Q: The target is a HicA family addiction module toxin from Thioalkalivibrio: MGFGANKRQVSHREFTRVLRHLGFEVNKKQGKGAHEKWVHPEFRGAKRVVLVSEHNQPFAKGILRAMIDQTGLKPQEFYRCLDDPKRAMEILER

The starting minibinder is: MSREERARNARLAVRRAVRIYRRRGPAGLAAERRRLRTARRNAREALREVSDPNSPEGGDPRFVAEARADLEFYEFRVRVLERIERALAAQ

A model of the two together, with the target as the first chain:
């Protein structure tokens, strides 16, 4: 039943590309530490902050799930956006 | 991008703008314009980064093409929304 979460590995580039298409913006600081902060001022009714690991590729499934949860997307929604990031907003409005 | 794909993208952009306007009026469209301009800025930065041979993904033709397409997409969406806003302001 819930096989969607085991579909494929997700790289930093792929994950952040989805975030960019949804309108998240990275807070580019010194670039030190293990995490970048991606912020959307109002996504699905709330300010969203996603902490994205800079140095782990591909993401471990537990880490990936936590980052997806921080976006406010369900896992299935995230993977649909991943398949076609240019249409992410359209996909989510269905 | 094919002509058909561009036309579909335009229709979707217009439908989204109409939905936003009906719910939140001109302020909603202004917020959407800001979102699209942010995404365009993000796409420009992504293209610069992936085109830089000193970056982790530097020079890979697949990623350069992908980033360029993303930038073109948002450039188009910004133009469409701004045209809609101008048309509404002329009423």
């Amino acid at each position: 039943m819930g096989f969607g979460a085991n579909k494929r590995q997700v790289s930093h580039r792929e994950f952040t590309r989805v975030l960019r298409h949804l309108g998240f913006e990275v807070n580019k600081k010194q670039g030190k530490g293990a995490h970048e902060k991606w912020v959307h001022p109002e996504f699905r009714g709330a300010k969203r902050v996603v902490l994205v690991s800079e140095h782990n590729q591909p993401f471990a499934k537990g880490i990936l799930r936590a980052m997806i949860d921080q976006t406010g997307l369900k896992p299935q929604e995230f993977y649909r956006c991943l398949d076609d990031p240019k249409r992410a907003m359209e996909i989510l409005e269905r | 991008m094919s002509r058909e794909e561009r036309a579909r993208n335009a229709r979707l952009a217009v439908r989204r703008a109409v939905r936003i306007y009906r719910r939140r009026g001109p302020a909603g469209l202004a917020a959407e314009r800001r979102r699209l301009r942010t995404a365009r800025r993000n796409a420009r930065e992504a293209l610069r980064e992936v085109s830089d041979p000193n970056s982790p993904e530097g020079g890979d033709p697949r990623f350069v093409a992908e980033a360029r397409a993303d930038l073109e997409f948002y450039e188009f969406r910004v133009r469409v929304l701004e045209r809609i806003e101008r048309a509404l302001a002329a009423q």

A: All structures and binding effects here are computed predictions, not laboratory measurements.

Q: The first trial mutates the binder with Asp70Lys. True or false: it is predicted to bind about as well as the starting design.

A: False; predicted binding is far worse. Asp70, in helix 3, forms a salt bridge with target Arg17 and both hydrogen-bonds to and packs against target His21. With lysine, no reliable complex emerges, probably because a positive charge now faces Arg17.

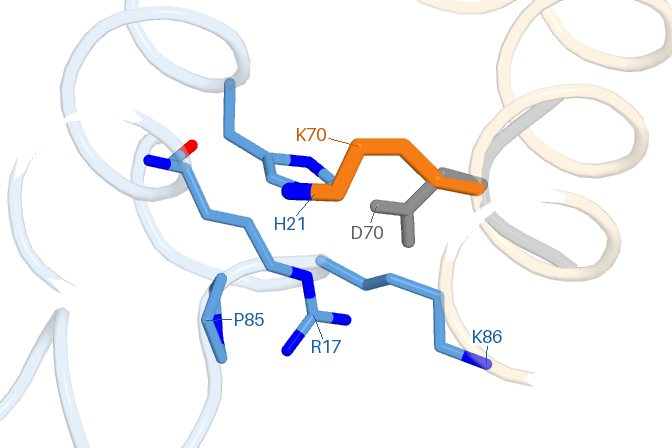
Asp70Lys laid onto the earlier pose, with the old side chain gray, the new one orange, and target Arg17, His21, Pro85 and Lys86 blue. In every panel, a dashed line is a polar contact in that particular model; the discussion ignores those that don't recur across predictions.

Q: Is a variant with Glu45Asp and Glu66Asp predicted to bind more tightly than the starting design?

A: No; modelled binding is weaker. In helix 3, Glu66 pairs with target Arg13 and Arg17, whereas the shorter aspartate reaches only Arg17. In helix 2, position 45 loses a faint contact with target Lys28, and Thr38 leaves target Glu25. Lost reach may be the cause, though neither mutation is isolated.

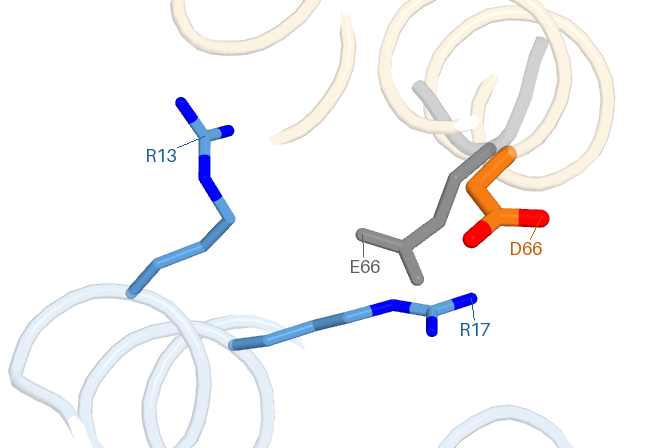
Glu66Asp with target Arg13 and Arg17.

Q: Is the binder expected to be worse after Arg16Gln and Phe63Asp?

A: No, it is predicted to bind better, and both mutations carry forward. In helix 1, position 16 trades a salt bridge with target Glu93 for packing against target Glu90. In helix 3, Asp63 rests against target Arg13 as phenylalanine did and adds a salt bridge. Binder Asn42 gains a hydrogen bond to the backbone of target Arg20, while binder Glu57, Tyr74 and Arg77 each lose an interaction. Neither mutation can take the credit alone.

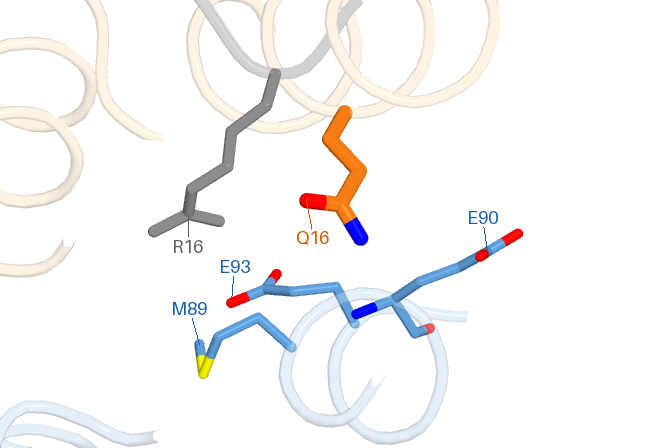
Arg16Gln with target Met89, Glu90 and Glu93.

Q: I only want mutations that improve predicted binding. Do Arg24Gln and Phe73Trp together qualify?

A: They don't; it falls far below the best design so far. Position 24, in helix 1, has no lasting target contact with either residue. In helix 3, Trp73 keeps phenylalanine's packing against target Lys86 and adds a hydrogen bond to its backbone, while binder Leu12 gains contact with target Arg87. These contacts don't explain the drop.

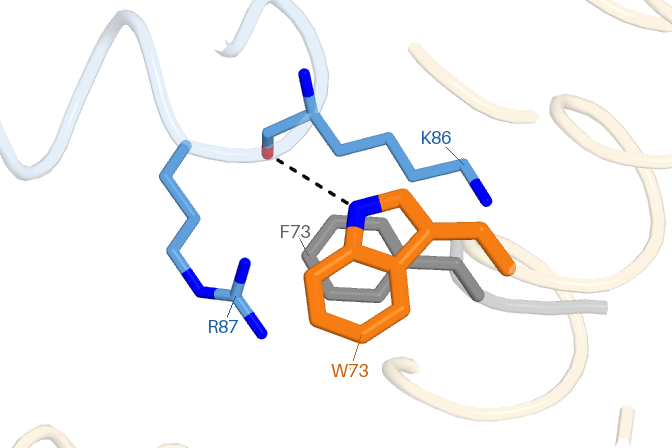
Phe73Trp with target Lys86 and Arg87.

Q: True or false: the Glu49Phe variant and the best design so far bind about equally in the predictions.

A: False; the variant is predicted to be far worse, with no dependable binding arrangement. Glu49, in helix 2, has no persistent target contact here, so no broken interaction accounts for this. Negative charge may simply suit the neighborhood of target Lys28 better than an aromatic ring.

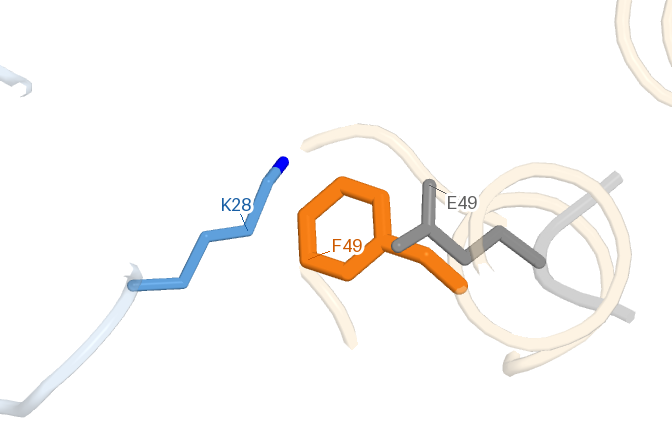
Glu49Phe with target Lys28.

Q: Do Arg35Lys and Ala46Y, that is, tyrosine at position 46, give tighter modelled binding than the best design so far?

A: No; it is far weaker, and the binder cannot be placed with confidence. Both positions lie in helix 2. Arg35 hydrogen-bonds to the backbone of target His21 and packs against target Leu22 and Met89, while Ala46 grazes target Arg20. Lysine may fail to reproduce arginine's contacts, or tyrosine may crowd Arg20.

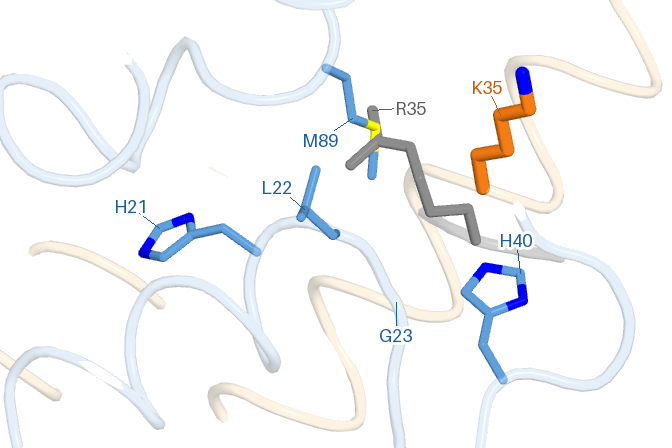
Arg35Lys with target His21, Leu22, Gly23, His40 and Met89.

Q: Do Ala39Tyr and Glu66Trp make a worse binder than the best design so far?

A: Yes, a far worse one by prediction, with no convincing complex. Ala39, in helix 2, lightly touches target Arg20 and His21, so there may be little room for tyrosine. Tryptophan at 66 removes the charge that pairs with target Arg13 and Arg17. Either could be responsible.

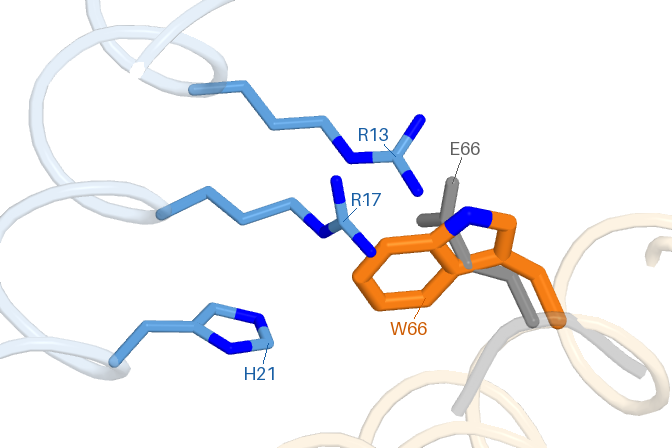
Glu66Trp laid onto the earlier pose, with target Arg13, Arg17 and His21.

Q: Does Arg19Lys earn a place by improving predicted binding?

A: It doesn't; computed binding goes down. Arg19, in helix 1, hydrogen-bonds to the backbone of target Glu93 and lies against target Arg94. Lysine only brushes Glu93. Since the charge is unchanged, arginine's reach and broad hydrogen-bonding tip seem to matter.

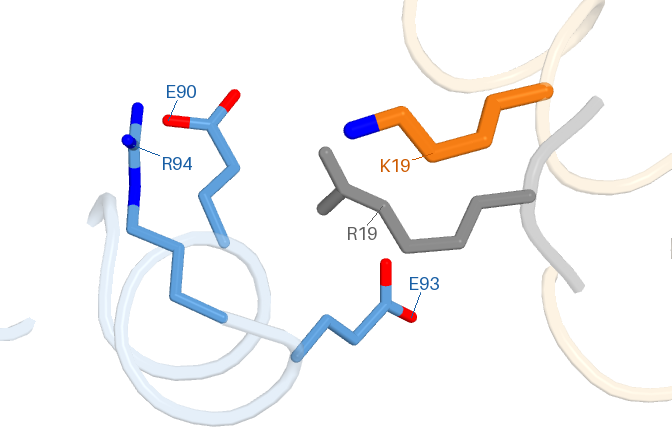
Arg19Lys with target Glu90, Glu93 and Arg94.

Q: True or false: Asn42Ile leaves predicted binding about level with the best design so far.

A: False; the prediction is far worse. Asn42, in helix 2, packs against target Arg20 and hydrogen-bonds to the backbone of both Arg20 and Phe24. Isoleucine's side chain cannot make those bonds, which likely explains why no trustworthy complex appears.

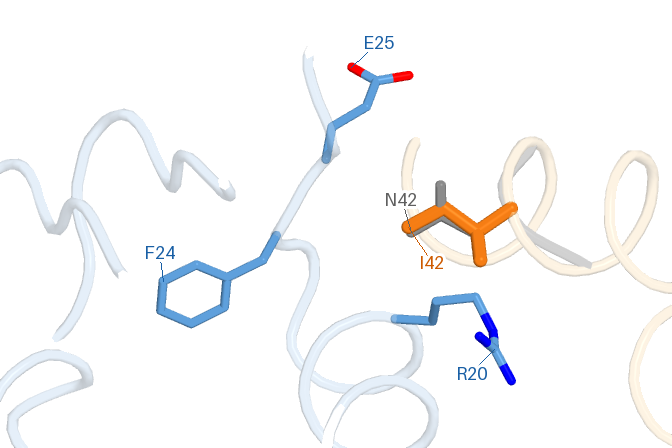
Asn42Ile laid onto the earlier pose, with target Arg20, Phe24 and Glu25.

Q: Is the Leu12Thr variant expected to hold the target more tightly than the best design so far?

A: No; predicted binding is weaker. Leucine and threonine at this helix 1 position both rest against target Glu90, so the contacts offer little explanation. Threonine is shorter and less suited to a helix, which may contribute.

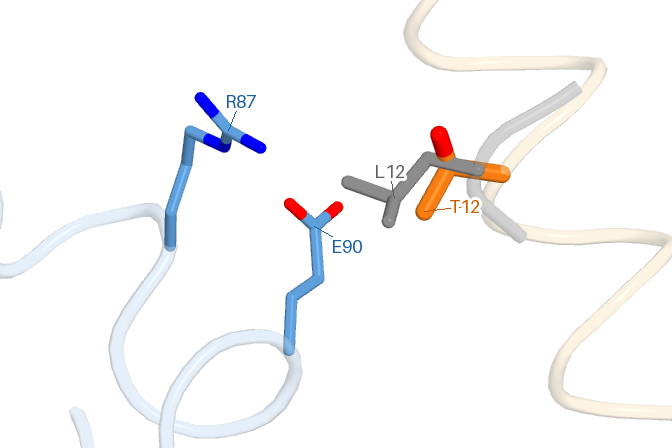
Leu12Thr with target Arg87 and Glu90.

Q: Does Tyr74Leu leave the binder worse than the best design so far?

A: No, it is predicted to bind better, and the mutation is kept. In helix 3, leucine gives up tyrosine's hydrogen bond to target His21 but still packs against it. Binder Leu12 gains packing on target Arg87, and the backbone of binder Asp63 hydrogen-bonds to target Arg13, although Asn42 loses its bond to target Arg20. A smaller nonpolar side chain may let the helices settle more favorably.

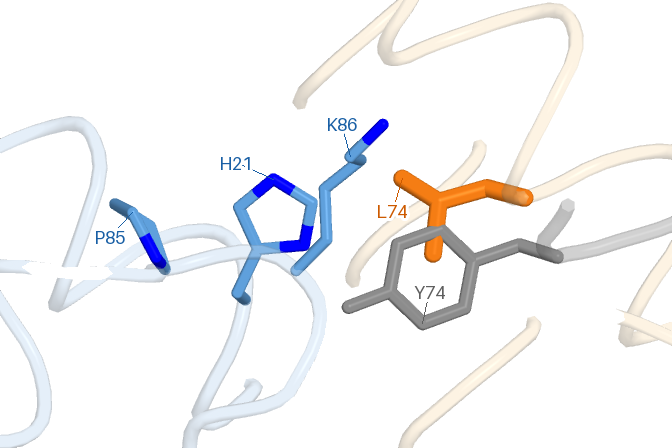
Tyr74Leu with target His21, Pro85 and Lys86.

Q: If only predicted gains count, does Leu12Glu qualify?

A: It qualifies; modelled binding goes up, making this the best design so far. Glutamate keeps leucine's packing against target Arg87 and adds a salt bridge to it. That pairing apparently outweighs two new like-charge approaches, binder Glu12 near target Glu90 and binder Arg77 near target Arg87. Unlike threonine, glutamate offers both reach and a complementary charge.

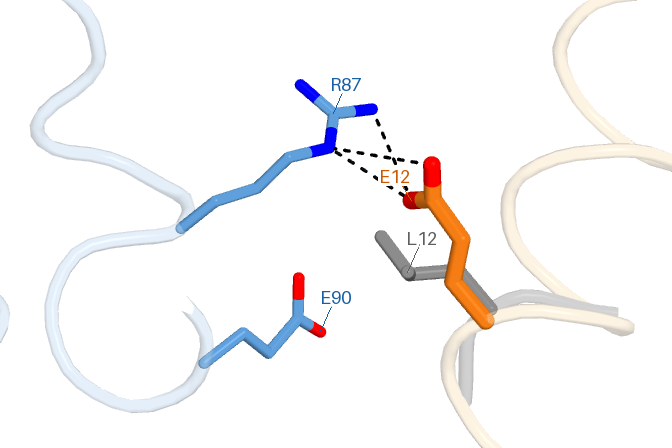
Leu12Glu with target Arg87 and Glu90.

Q: True or false: the Asp63Arg variant and the best design so far are predicted to bind about equally.

A: True, about equally, so Asp63 stays. Arginine still packs against target Arg13, but a like charge replaces the salt bridge. Elsewhere, binder Arg23 gains a salt bridge with target Glu93 as binder Gln16 loses its hydrogen bond there. These shifts may offset each other, but the charge at 63 does not appear decisive.

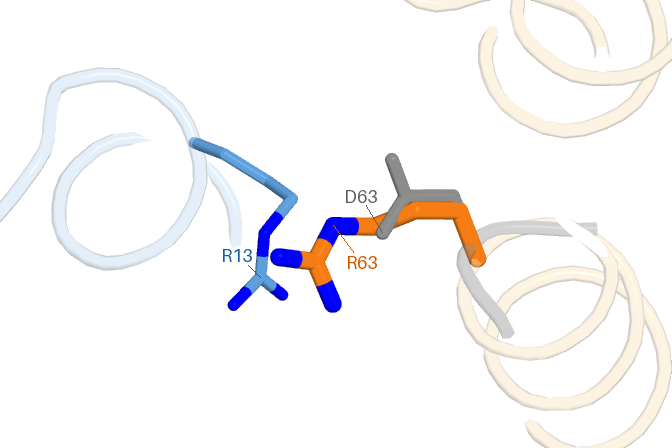
Asp63Arg with target Arg13.

Q: Does Glu57Asp tighten modelled binding relative to the best design so far?

A: No, it is essentially unchanged, and Glu57 remains. In this loop between helices 2 and 3, neither residue keeps a contact with the target, so shortening the side chain plausibly matters little.

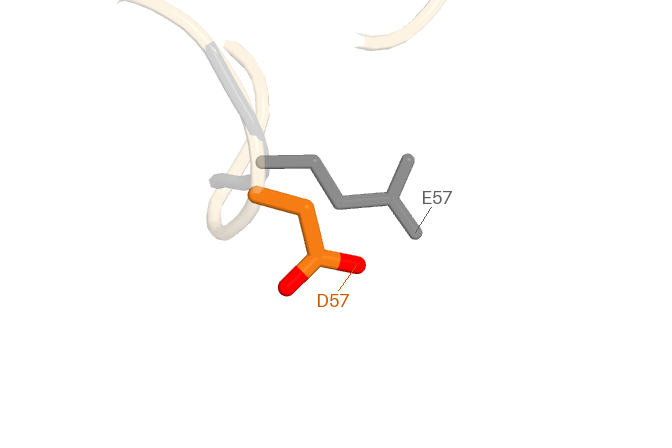
Glu57Asp, with no target residue close enough to be drawn.

Q: Is the binder expected to be worse after Glu66Met than the best design so far?

A: Yes, predicted binding is far worse, with no reliable placement on the target. Glu66 packs against target Arg17 and forms a salt bridge with it. Methionine has similar length but no charge. Together with the paired trials containing aspartate and tryptophan, this suggests that the position needs negative charge, and perhaps glutamate's reach too.

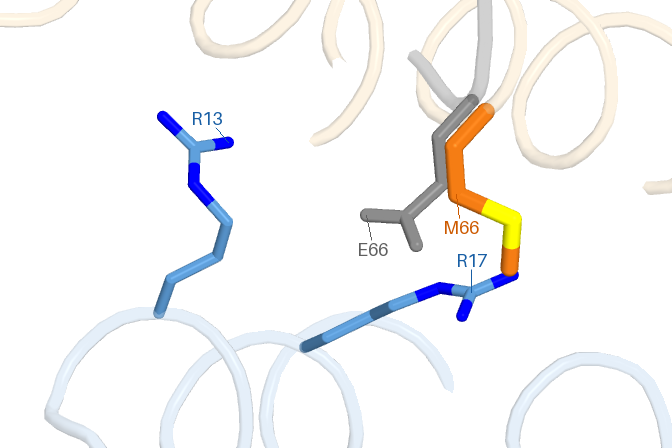
Glu66Met laid onto the earlier pose, with target Arg13 and Arg17.

Q: Does Phe73Asp pass the test of improving predicted binding?

A: It doesn't; computed binding drops sharply, and no credible complex emerges. Phe73 lies against target Lys86 and Arg87. Aspartate complements their charges, but probably cannot replace a ring resting on their long hydrocarbon stems. Tryptophan also fared badly, albeit alongside Arg24Gln, so the fit may be specific to phenylalanine.

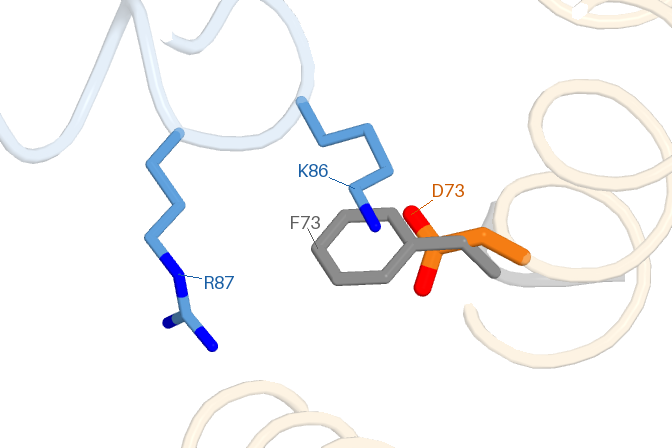
Phe73Asp with target Lys86 and Arg87.

Q: Which design is best overall?

A: The one carrying Leu12Glu, Arg16Gln, Phe63Asp and Tyr74Leu. It is predicted to bind far better than the starting design, with a confidently modelled interface. Its sequence is: MSREERARNAREAVRQAVRIYRRRGPAGLAAERRRLRTARRNAREALREVSDPNSPEGGDPRDVAEARADLEFLEFRVRVLERIERALAAQ

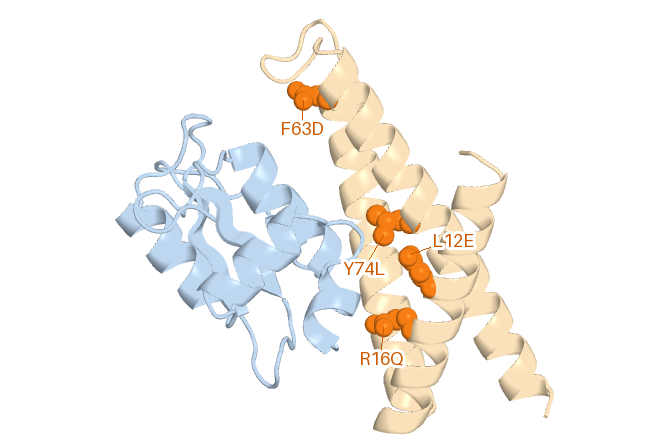
The final complex, with the target pale blue, the binder pale orange, and side chains that differ from the start as orange spheres.

Q: What does this target want from a binder?

A: The predictions favor acidic side chains at binder positions 66 and 70, facing target Arg17, with Asp70 also engaging His21. They favor Asn42 for hydrogen bonding to the target backbone at Phe24, and leucine over tyrosine at 74 against target His21. At target Lys86 and Arg87, they favor Phe73 for packing and Glu12 for a salt bridge to Arg87.

They also support keeping binder Arg19 and Glu49, the latter pairing with target Lys28 in the final model. Arg35, the small Ala39 and Ala46, and the Gln16 and Asp63 combination rest on paired trials, so their individual value is less certain. Binder positions 57 and 63 tolerate the single swaps tried.

The predictions argue against removing or reversing the negative charge facing target Arg17, replacing Asn42 with a nonpolar residue, and trading Phe73 for a small acid. Bulky aromatics along helix 2 also accompany large predicted losses.